User: What stands out on the bacterial glycine cleavage system H protein?

Model: A lysine on a protruding loop, which carries the protein's lipoyl cofactor. Every structure and effect described here comes from a predictive model, so real binding may differ.

User: Here is the target: MSQANGQRGLPINHGSRRGRLRSPALNNPADLRYTSSHEWLRLEADGTATVGITFHAQDALGELVYVELPEVGRKLAQGESCVVVESTKAASDVYAPVAGEVLAVNPALAEAPQTVNESPYADGWLFRMRPSDPSQIDALLDAGAYAAGPGAG

And the starting minibinder: SKEELRALKRLEKYIVKLARVPRARRIELEEMIDEVEEAIERGPTKELREELEYLEEELEEVDEELEALFKMLKEVQAEMRKAK

Co-folded model of the target and the binder:
Amino acid sequence: MSQANGQRGLPINHGSRRGRLRSPALNNPADLRYTSSHEWLRLEADGTATVGITFHAQDALGELVYVELPEVGRKLAQGESCVVVESTKAASDVYAPVAGEVLAVNPALAEAPQTVNESPYADGWLFRMRPSDPSQIDALLDAGAYAAGPGAG
Amino acid sequence: SKEELRALKRLEKYIVKLARVPRARRIELEEMIDEVEEAIERGPTKELREELEYLEEELEEVDEELEALFKMLKEVQAEMRKAK
């Protein structure tokens, strides 16, 4: 039986739910912007942004046991390491998708870091920020570009 | 209390730091086991089988250490929830 879902023929990111049936919308919500290092950013109606890691990233890391979040008020450069996530398998840096100031951190993650795994796009958010240069958001990847590039596989 | 929560946060970070060493060792052991298993496939010897057994025993010890550390970490995190 050949694996026709992206290894040889068409690079389709619409795999099954049994590992091949996962929906791209569940993996890469269309309303988010993405980085090549697997962060997502949701621009909020008030101009602030919420940041987390993608389903792809949390799946590769495995169950998180600790998250080191930034201090509220910290000024971030675009691409600056600002979160460290620890899993049973690895430690990884999370990079600021855009420059700005940290406004809040997710209080649930101090006691329940696995929330990132369980709900990467909702309850598992990492921090909120005020972007200092909103044009940087427009340069981030949309869901399609992320799925076709960094999020493939 | 605030002092209790700060102490628990320090302990949490300490346990995370401690876990990094055996986690790195585990990765190392898995790579070595893979190499020995490939060598055994090409030509089994008593020496290779003894090496594999040794590496597997070390891996078990590392896994026990990691399990204990992650259990302690979860207990500290639970105590932090109570201290809030």

Where do they meet?

Model: Two binder helices lie against the target. The first runs from the target's Y66 past E86 to the loop holding that lysine, K89. The second covers the target's E63, V65, T88 and E111.

User: The binder's terminal K84 rests on the target's E111 and forms a salt bridge with it. What does K84R do?

Model: The score is essentially unchanged, so the starting sequence remains the working design. Arginine keeps both interactions, suggesting that either positive side chain serves, although binder F70 loses contact with target V65.

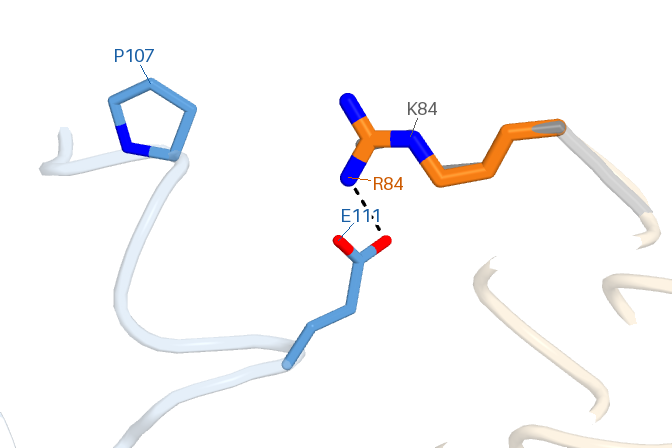
K84R near target P107 and E111, with the old side chain gray, the new one orange and target residues blue. In every panel, a dashed line is a polar contact in that particular model; the text counts only contacts that most of the models share.

User: What about I27N, E30D and F70Y together? Of these binder residues, only F70 has steady contacts, with target V65 and T88.

Model: This mutant is a better predicted binder and becomes the working design. N27 hydrogen-bonds to the target's K89 backbone, Y70 keeps the ring's packing, and D30 makes no lasting contact. The new bond may help, but no single replacement can take the credit.

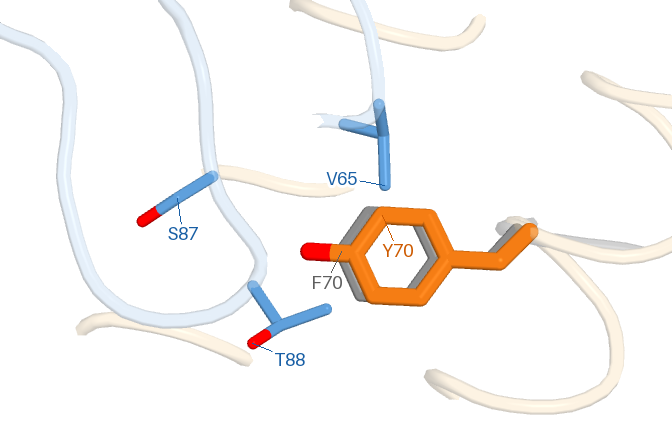
F70Y with target V65, S87 and T88.

User: Binder R23 pairs with target E86, bonds to the S87 backbone and lies along T88, K89 and A90. Binder K74 pairs with target E63, and Q77 bonds to the target's V65 backbone. How do R23N, K74E and Q77S fare?

Model: They are predicted to impair binding severely, and the model cannot place the binder reliably. Three polar links are disturbed at once, and E74 would probably face a like charge.

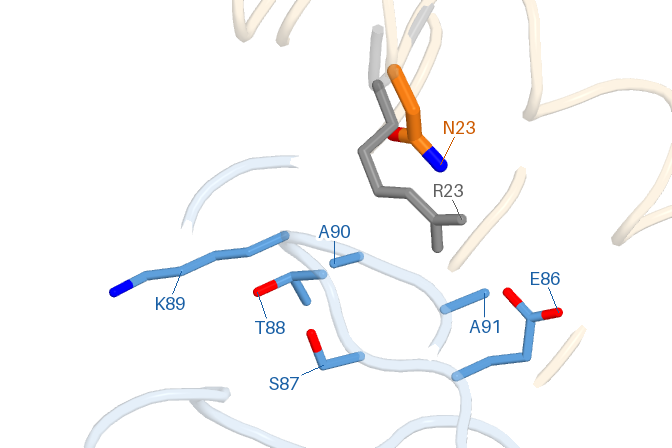
R23N with target E86 through A91.

User: And Q77I alone, at that bond to the target's V65 backbone?

Model: It is far inferior by the score, with no dependable pose. Isoleucine's side chain cannot hydrogen-bond, which may leave the target's backbone group without a partner.

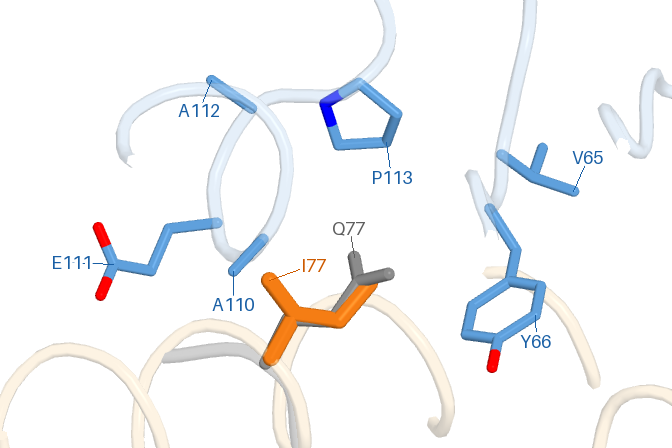
Q77I with target V65, Y66, E111 and P113.

User: Binder L73 sits against target V65. What happens with L73F?

Model: The mutant is a much poorer predicted binder, and its placement is uncertain. Both side chains are hydrophobic, so the rigid ring is probably too bulky or the wrong shape.

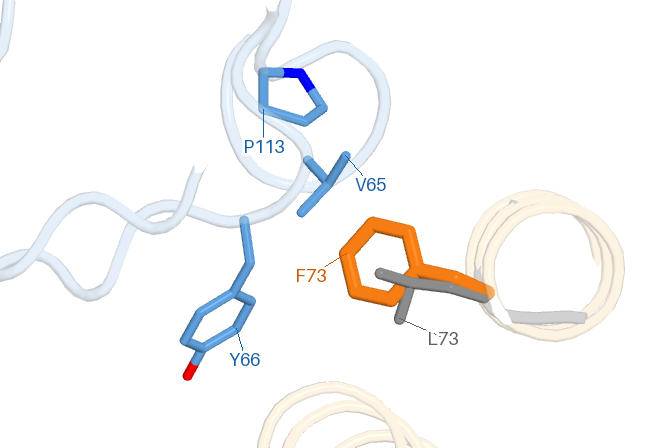
L73F with target V65, Y66 and P113.

User: What of K74Y, at the salt bridge to target E63?

Model: It is inferior by the score. Y74 finds no steady partner, and the binder shifts, bringing its R23 against target A91. Losing the charge pair is the likely cost.

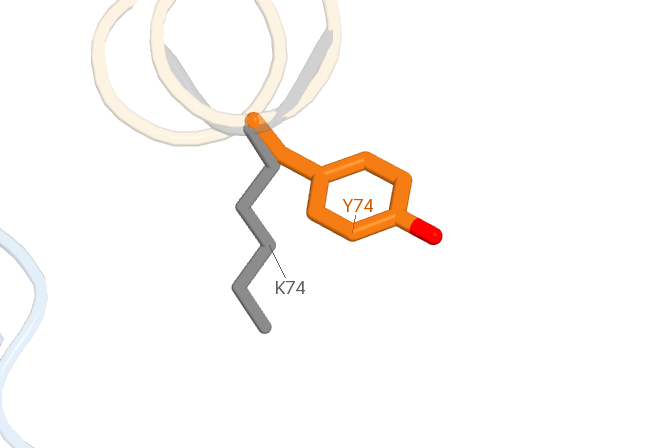
K74Y, with no target residue near enough to draw.

User: Binder R20 and R23 both pair with target E86, and R81 leans on target E111. How about R20H, R23W and R81D?

Model: Predicted binding is greatly impaired, and no clear arrangement emerges. Removing both arginines from E86 and putting an acid near E111 could each contribute.

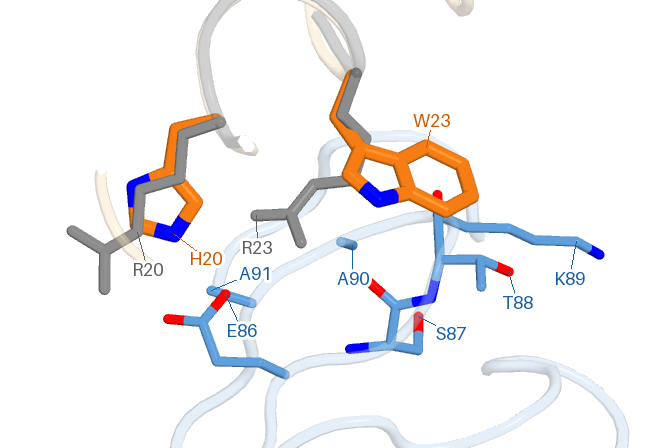
R23W and R20H with target E86 through A91.

User: Back at the bond to the target's V65 backbone, what does Q77S do by itself?

Model: It is a far poorer predicted binder, again without a trustworthy pose. Serine is polar but short, so together with isoleucine it suggests that this position needs both reach and a hydrogen-bonding tip.

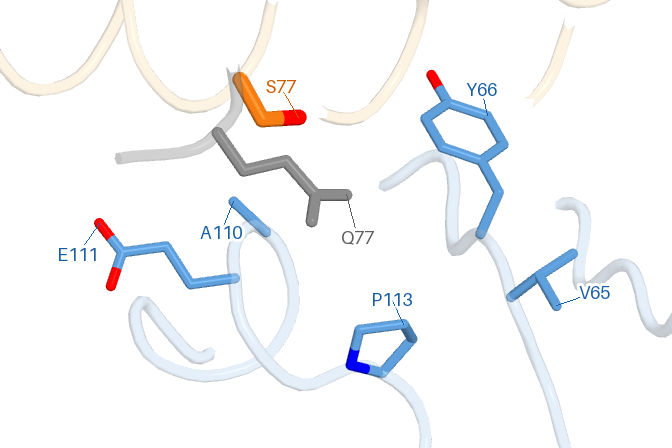
Q77S with target V65, Y66, E111 and P113.

User: Suppose R23W comes with D30Q and R81K. R23 holds the target's E86 and lysine loop, D30 has no steady contact, and R81 touches target E111.

Model: By the score this is much inferior, and the docking is unresolved. R23W seems the most drastic change chemically, but this mutant cannot separate it from the others.

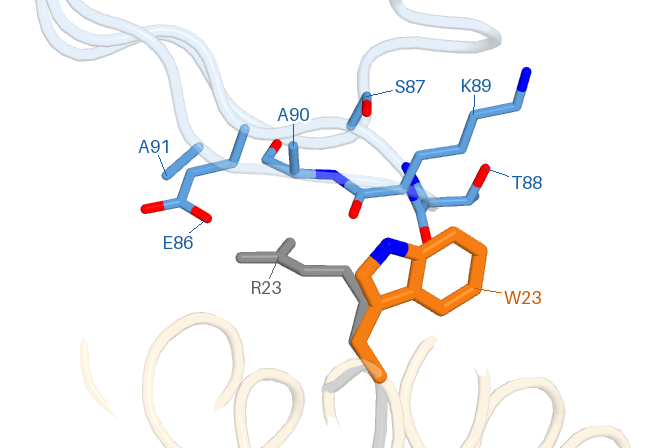
R23W with target E86 through A91.

User: And R20Y, N27W and D30Y? R20 pairs with target E86, N27 bonds to the target's K89 backbone, and D30 has no regular partner.

Model: The trio is predicted to impair binding heavily, leaving no convincing pose. The rings presumably sacrifice the salt bridge and backbone bond, and may crowd the loop.

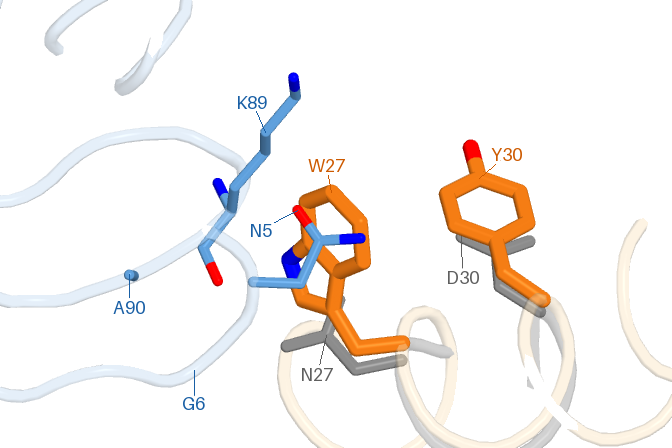
N27W and D30Y with target N5, G6, K89 and A90.

User: Neither D63 nor L69 on the binder's second helix steadily touches the target. What do D63E and L69Y do?

Model: The pair is superior by the score and joins the working design. Neither new residue gains a steady contact, so the contacts leave this result unexplained.

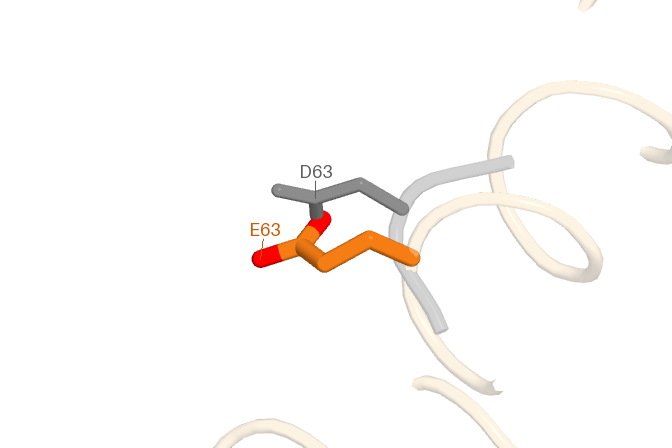
D63E, with no target residue near enough to draw.

User: Binder E12 lies against target Y66. What about E12Q?

Model: It is predicted to improve binding and is carried forward. Q12 stays on Y66 and adds a hydrogen bond to the target's A110 backbone. An amide can donate to a backbone carbonyl where a carboxylate cannot, and shedding a negative charge may also suit this acidic surface.

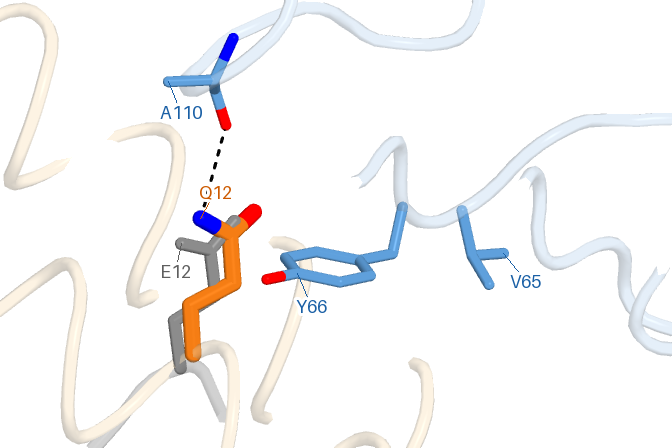
E12Q with target V65, Y66 and A110.

User: How do K13R, K17R and R23H fare? K13 touches target Y66 and pairs with E68, K17 has no steady contact, and R23 links target E86 to the loop.

Model: They make a much poorer predicted binder. The pose moves: R13 and R17 hold nothing steadily, and H23 reaches only target A91, through packing and a backbone bond. Binder R20 switches from target E86 to E68, V16 leaves E86, and R26 loses its bond to the target's T88 backbone. Losing the hold around E86 plausibly explains this.

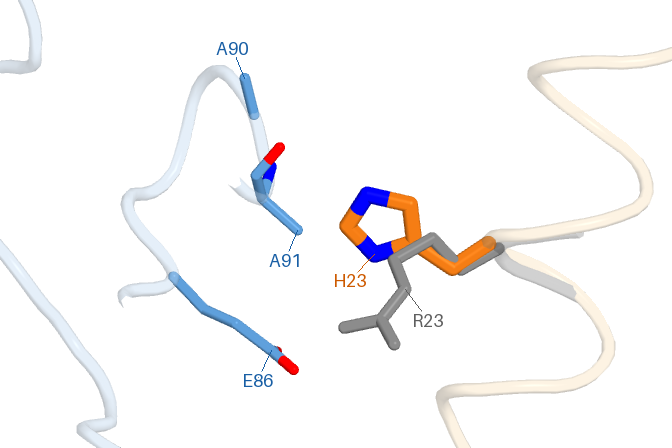
R23H with target E86, A90 and A91.

User: What does R23W do alone, given that arginine's contacts with target E86, S87, K89 and A90?

Model: It is far inferior by the score. W23 merely rests on E86, and the binder shifts. Its R20 pairs with target E68, K13 loses target Y66 and E68, and V16 leaves E86. Arginine's charge and reach appear to set the first helix's position, which fits every mutant tried at this residue.

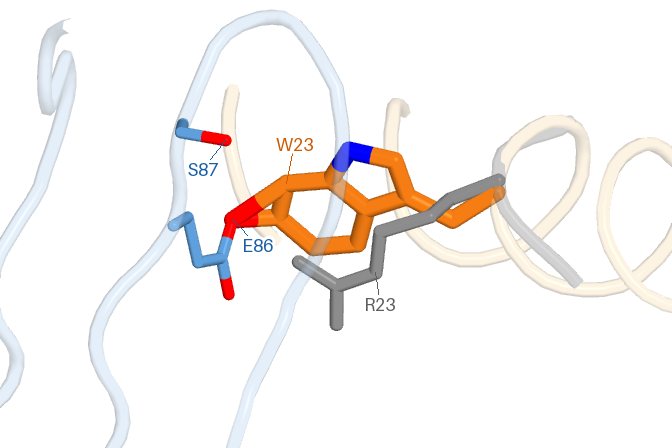
R23W with target E86 and S87.

User: The binder's L66 has no steady target contact. What about L66Y?

Model: This is a better predicted binder, and the working design adopts it. The new tyrosine packs against target T88, while binder Y70 now touches and hydrogen-bonds to target E63. The larger ring probably fills space at the interface's edge and may help orient its neighbour.

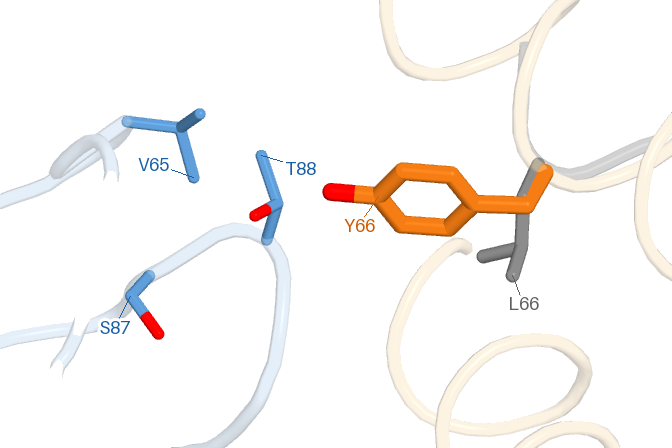
L66Y with target V65, S87 and T88.

User: And R23G, R26T and Y70A? R23 spans target E86 and the loop, R26 bonds to the target's T88 backbone, and Y70 covers target E63, V65 and T88.

Model: They are predicted to impair binding sharply. G23 and T26 lose steady contact, and A70 only grazes V65 and T88. In the shifted pose, binder R20 pairs with target E68 and the binder's Y66 bonds to target E86 and the S87 backbone, but V16 leaves E86 and N27 releases K89. The new bonds apparently cannot make up for three trimmed side chains.

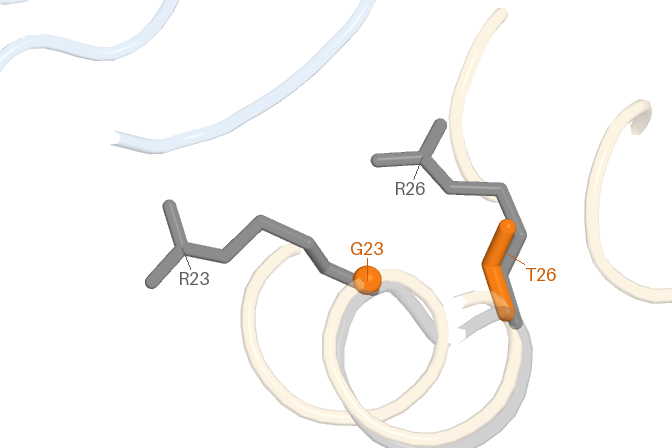
R23G and R26T, with no target residue near enough to draw.

User: Which design comes out best?

Model: The one carrying E12Q, I27N, E30D, D63E, L66Y, L69Y and F70Y. It is a far better predicted binder than the start, with a confidently modelled interface.

Its sequence is: SKEELRALKRLQKYIVKLARVPRARRNELDEMIDEVEEAIERGPTKELREELEYLEEELEEVEEEYEAYYKMLKEVQAEMRKAK

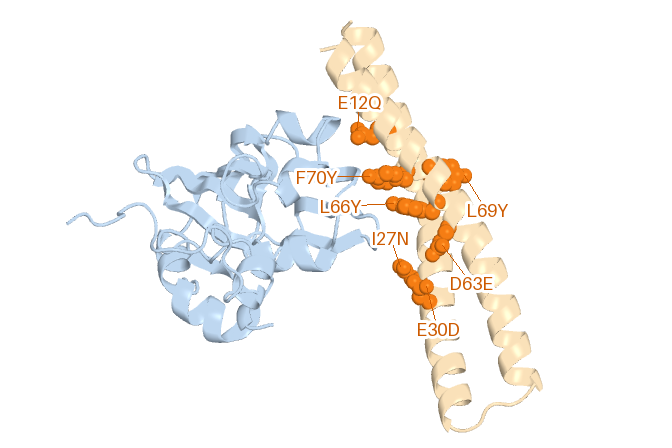
The final complex, with the target pale blue, the binder pale orange and side chains differing from the start as orange spheres.

User: What does this target want from a binder?

Model: The predictions favor positive side chains facing its acids and polar ones that reach its exposed backbone. Binder R23 and Q77 have the strongest support: arginine joins target E86 to the lysine loop, and glutamine reaches the V65 backbone. Binder K74 pairs with target E63, R20 with E86, and lysine or arginine at 84 with E111. Binder Q12, R26, N27 and R81 add backbone bonds at target A110, T88, K89 and E111, respectively.

For packing, the predictions favor leucine at binder 73 against target V65 and tyrosines at binder 66 and 70 over target T88, alongside binder V16 on the target's Y66. They argue against aromatic rings at binder 23, 73 or 74, a short or nonpolar side chain at 77, and stripping several polar links at once.